# Side-chain swaps in a nanobody designed against flavin reductase

The target was flavin reductase: MTLDFIRLQKSNVSTAINLGYKLEEIYDMTDDPAVKAALAELAEDIYEDITGIYDEIEGEIEGVYNAMDR

The starting nanobody, numbered sequentially along its chain, was: DVQLQESGGGLVQAGGSLRLSCAASGSISSIDYMGWWRQAPGKEREFVARINSRGSIKLADSVKGRFTISIDSAENTLALQMNRLKPEDTAVYYCFALDNGFYWGQGTQVTVSS

All structures and binding effects below came from computation, and none was measured.

## The CDR3 loop

Owing to L98D, the predicted complex weakened sharply compared with the starting design. The binder's L98, in CDR3, had rested against the target's L23 and L42, and with aspartate there the model could not place the nanobody reliably. Burying a carboxylate between leucines means stripping away its water with little in return, which was the likely problem.

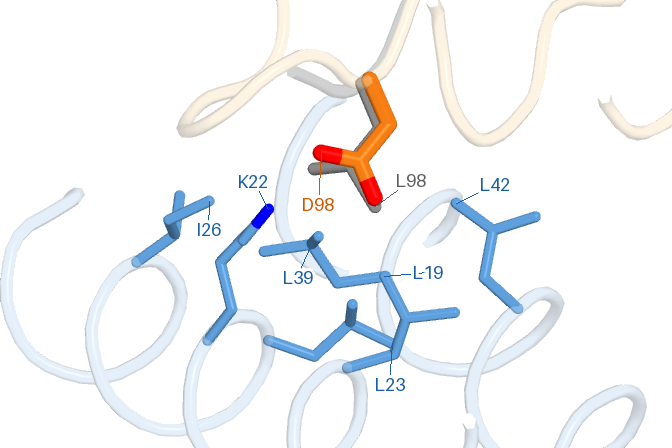
L98D overlaid on the parent's pose near target L23, I26 and L42, with the old side chain in gray, the new one in orange and target residues in blue. The close-ups each come from a single predicted structure, whose polar contacts are dashed; some don't hold up in repeat predictions, and the text doesn't count them.

Per the model, binding after F102L fell far below that of the parent, still the starting design. The CDR3 phenylalanine had covered the target's V35 and A38, whereas the leucine version had no dependable binding mode. Leucine is also hydrophobic, so the size and flat shape of the ring probably mattered.

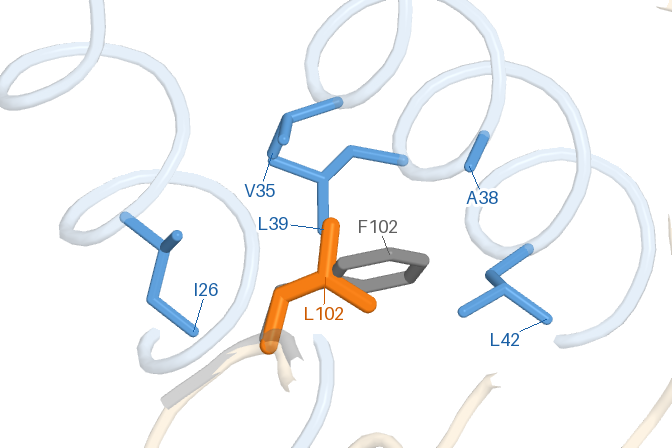
F102L overlaid on the parent's pose, with target V35, A38 and L39 nearby.

## The CDR1 loop

Upon Y33W, the complex was predicted to form more readily, and this design became the parent. The CDR1 tyrosine had touched the target's L42 and D45. Tryptophan kept both, reached L19, L23 and I46 as well, and hydrogen-bonded to D45. An indole offers a broad nonpolar face plus an NH donor, which seemed well suited to a spot where hydrophobic helix residues meet an acid. Elsewhere, the binder's K58 gained a salt bridge to target E44, and its L98 traded target L42 for I26.

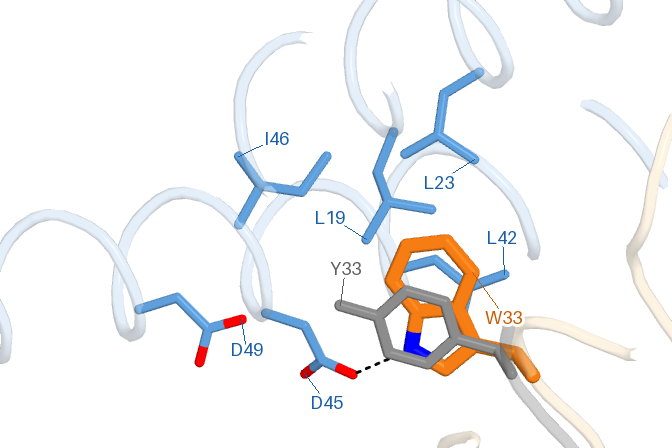
Y33W among target L19, L23, L42, D45 and I46.

Owing to D32L, the modelled complex weakened. The binder's D32 had touched target L19 and formed a salt bridge with K22. Leucine lay against both residues but could not pair with the lysine's charge, suggesting that the ion pair was worth more than added nonpolar surface. The binder's K58 also lost target E44, and its W104 lost V35.

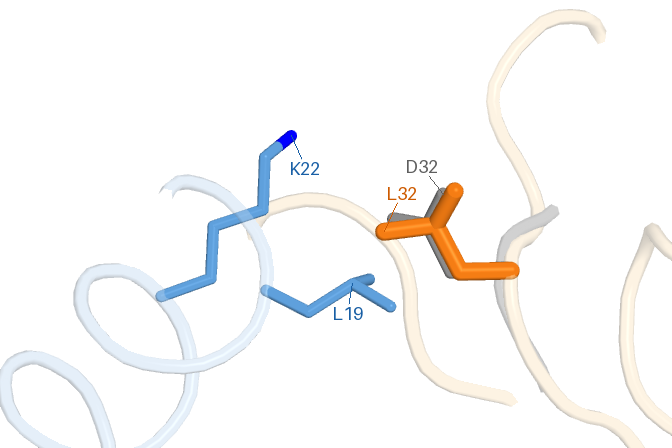
D32L beside target L19 and K22.

## The ring positions of CDR1 and CDR3

Per the model, F102W moved binding downward from the parent. The larger ring kept the target's V35 and A38 and added L39, but other contacts dropped away: framework W37 lost target A37, while the binder's F47 and K58 both lost E41. The extra bulk may have nudged the nanobody out of its seat on the helix, so a local gain came with losses farther off.

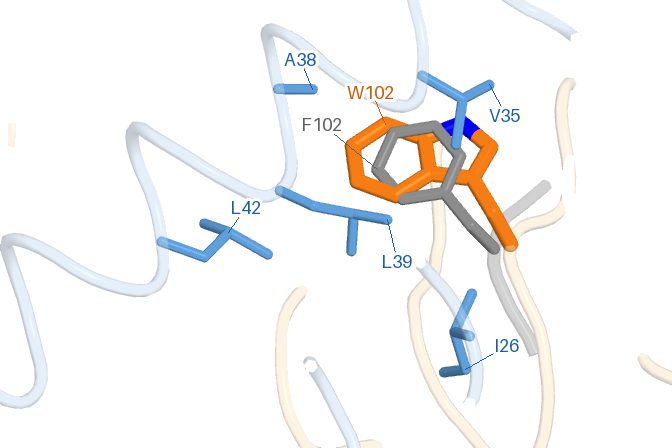
F102W with target V35, A38, L39 and L42.

Upon F96K, the complex was expected to form far less readily. The binder's F96, in CDR3, had leaned on target L42, and the lysine design gave no trustworthy docked structure. Although the target is acidic overall, this spot is nonpolar, and a positive charge here probably found no partner.

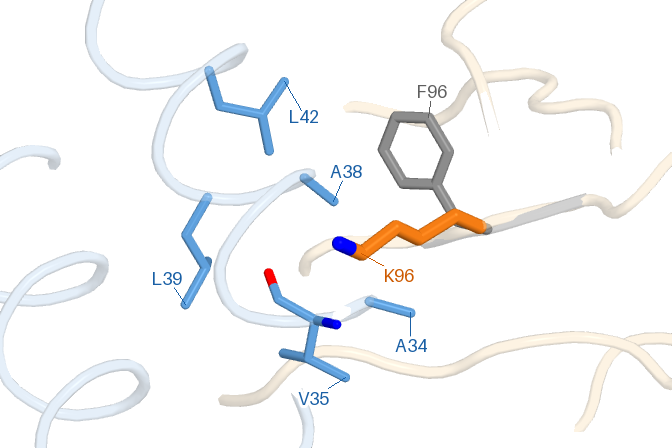
F96K overlaid on the parent's pose near target A38, L39 and L42.

Owing to W33D, the predicted complex became weaker. Aspartate in this CDR1 position kept only target L42, giving up L19, L23, I46 and the hydrogen-bonded D45. The binder's L98 also lost target I26, although its F102 picked up L42. A short acid can neither span the hydrophobic patch nor readily donate a hydrogen bond to another acid, which plausibly accounted for the decline.

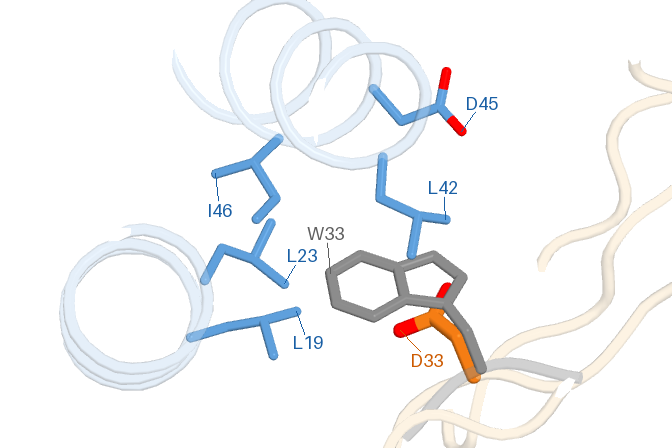
W33D with target L19, L23, L42, D45 and I46.

Per the model, binding after F96M slipped below the parent's. Methionine still touched target L42, as phenylalanine had. The binder's F102 gained target L39, while its R50 lost a contact with L42. Those small shifts said little about the cause, though a flexible chain may fill the space less well than a rigid ring. The penalty was milder than with lysine, consistent with a site that prefers nonpolar side chains.

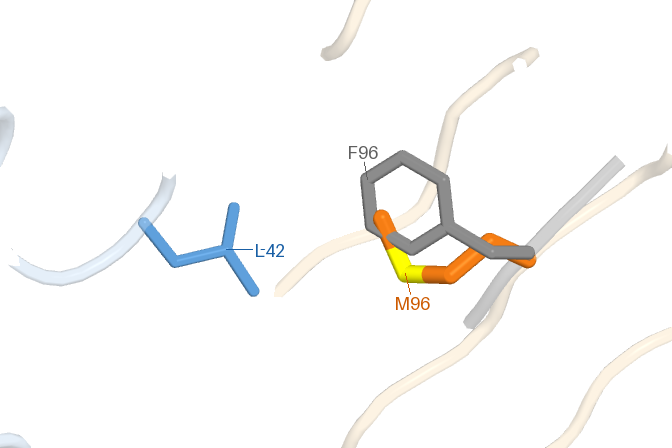
F96M next to target L42.

Upon W33I, the modelled complex formed much less readily. Isoleucine held on to the target's L19 and L42 but lost L23, I46 and the hydrogen-bonded D45. In addition, the binder's R50 lost target L42, its K58 lost E44 and its L98 lost I26. Hydrophobicity alone was apparently no substitute for tryptophan's reach and donor group. The contacts did not clearly explain why isoleucine fared even worse than aspartate.

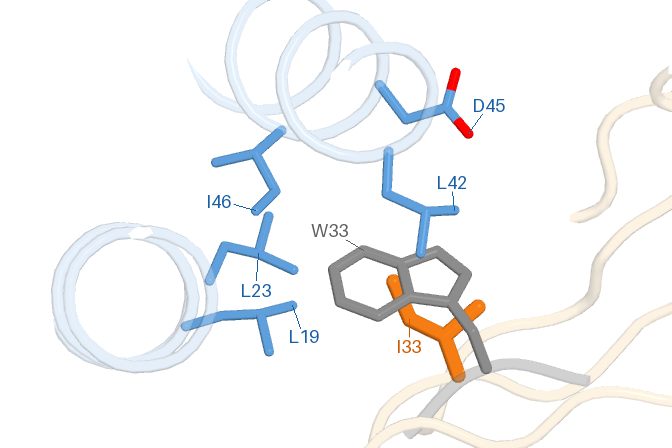
W33I with target L19, L23, L42, D45 and I46.

Owing to F102V, the computed complex weakened severely. Where the binder's phenylalanine had lain across target V35 and A38, valine left the model unsure how the two proteins met. As with leucine, a smaller aliphatic group presumably could not fill the space over this stretch of helix.

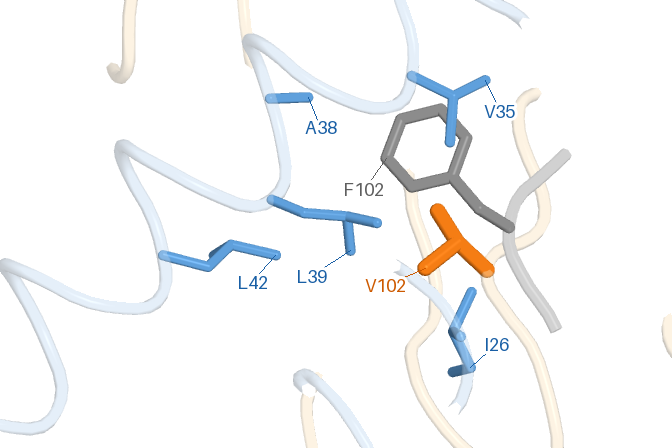
F102V near target V35, A38 and L39.

## The CDR2 loop

Per the model, R50G sent binding steeply downward relative to the parent. The binder's R50, in CDR2, had lain against target L42 and D45 and formed a salt bridge with D45. With glycine, no convincing arrangement of the complex emerged. The swap removed both the charge and the long side chain and loosened the backbone, so this design alone could not separate those effects.

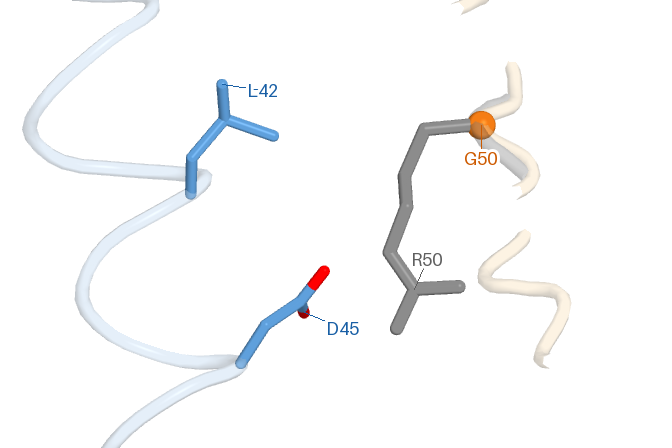
R50G overlaid on the parent's pose beside target L42 and D45.

Upon S56K, the complex was predicted to form more readily, and this design, which retained Y33W, became the new parent. The CDR2 serine had made no lasting contact. Lysine lay against target D45 and formed salt bridges with D45, E48 and D49. These acids sit about a turn apart on one helix face, so a long, flexible cation was a natural match.

The surroundings changed too. The binder's R50 gave up target L42 but gained a salt bridge to E41, its N52 gained a hydrogen bond to D45, and its L98 regained L42. Part of the benefit may have come from this wider network.

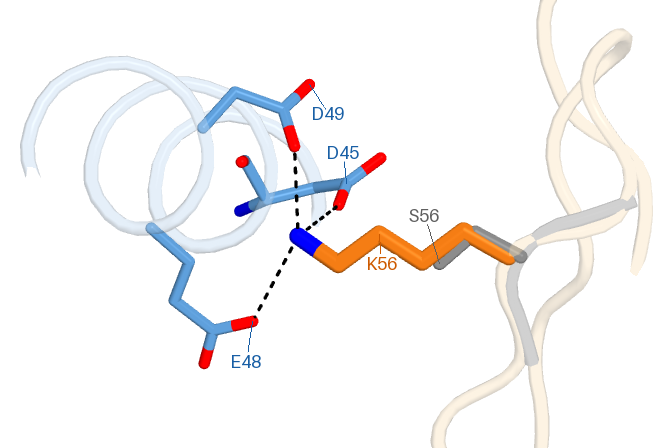
S56K with target D45, E48 and D49.

Owing to R50S, the predicted complex weakened drastically. In the new parent, the binder's R50 bridged the target's E41 and D45, and with serine the nanobody's placement became uncertain. Serine restrains the backbone more than glycine does, so the shared loss pointed toward arginine's length and charge. The added lysine nearby did not appear to cover for it.

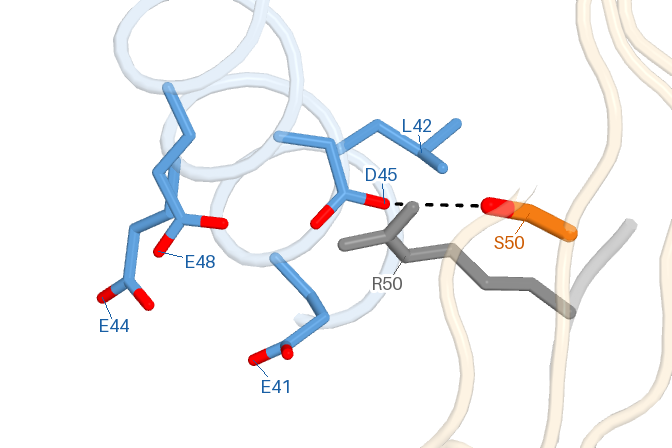
R50S with target E41, L42 and D45.

## Local fit in CDR3 and CDR2

Per the model, binding after F102Y dropped far below the parent's. Tyrosine kept target V35 but left A38, touching I26 and T30 instead. The binder's F96 picked up target A38, and its W37 lost A37. The only chemical addition was a hydroxyl, which may have been hard to fit or hydrate there and so displaced the ring. Together with the leucine, valine and tryptophan designs, this suggested a site closely matched to phenylalanine.

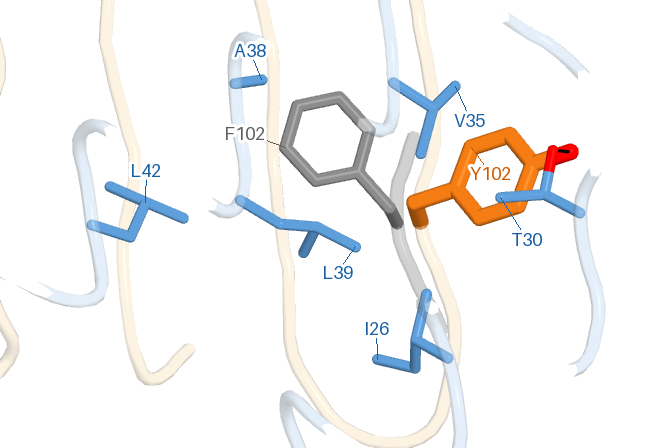
F102Y with target I26, T30, V35 and A38.

Upon G101N, the modelled complex formed about as readily as before, and the parent was kept. This CDR3 position only grazed target I26, whether it held glycine or asparagine. It probably lay far enough toward the rim to accept a side chain without gaining anything from it.

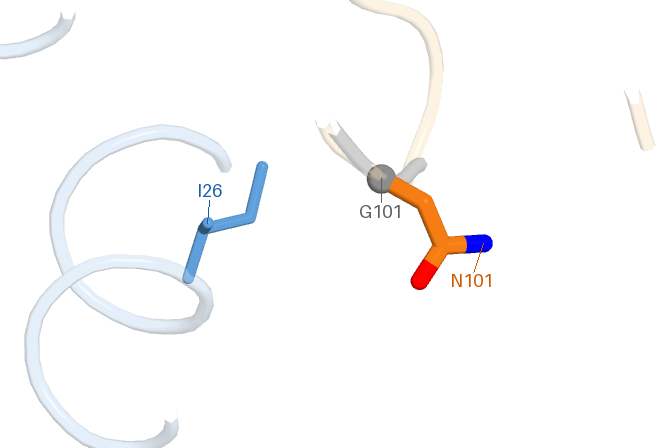
G101N near target I26.

Owing to N52T, the computed complex became much weaker. The binder's N52, in CDR2, had hydrogen-bonded to target D45, whereas threonine made no persistent contact. The binder's K56 also lost D45 and its R50 lost the salt bridge to E41, although its K58 gained one to E48. Threonine is polar too, but it is shorter and branched near the backbone, so the asparagine amide may have been helping to organize its neighbors around the target's acids.

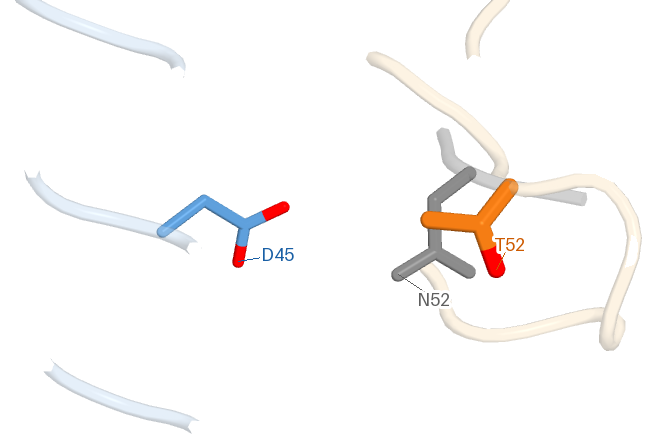
N52T beside target D45.

## The interface as a whole

The best design carried Y33W+S56K. It was predicted to bind far better than the starting nanobody, with moderate confidence in the modelled interface.

Its sequence was: DVQLQESGGGLVQAGGSLRLSCAASGSISSIDWMGWWRQAPGKEREFVARINSRGKIKLADSVKGRFTISIDSAENTLALQMNRLKPEDTAVYYCFALDNGFYWGQGTQVTVSS

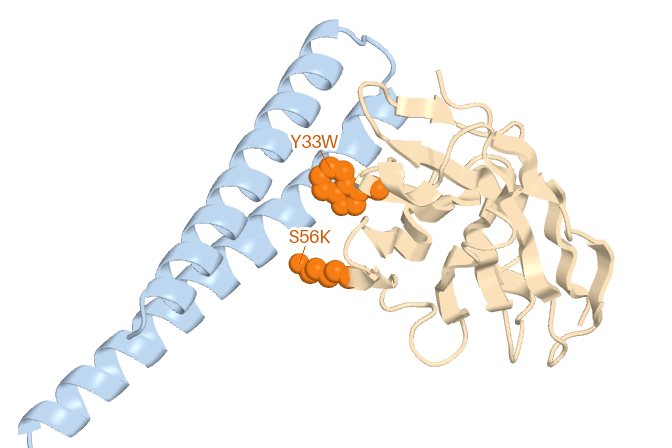
The whole final complex, with the target in pale blue, the binder in pale orange and the side chains that differ from the start as orange spheres.

On the target's hydrophobic surface, the predictions favored nonpolar side chains of the right shape. Binder position 33 did best with tryptophan, covering target L19, L23, L42 and I46 while hydrogen-bonding to D45. CDR3 was best left with F96 against target L42, L98 against L23, I26 and L42, and F102 over V35 and A38. Framework W37, F47 and W104 also met the helix between target A34 and E41, though they were never swapped.

Along the target's acidic stripe, the predictions favored long positive side chains and a well-placed donor in CDR2: R50 for target E41 and D45, K56 for D45, E48 and D49, and N52 for D45. The binder's R54 paired with target D49 and its K58 with E41 and E44, both untested. At target K22 the polarity reversed, and the binder's acidic D32 was preferred to leucine.

The swaps to avoid, going by the predictions, were those that put a charge into the hydrophobic patch at binder positions 33, 96 or 98, shrank W33, F96 or R50, or removed the polar pairings of D32 and N52. Position 102 tolerated none of the smaller, larger or more polar replacements tried, and only the peripheral position 101 took a swap with no clear effect.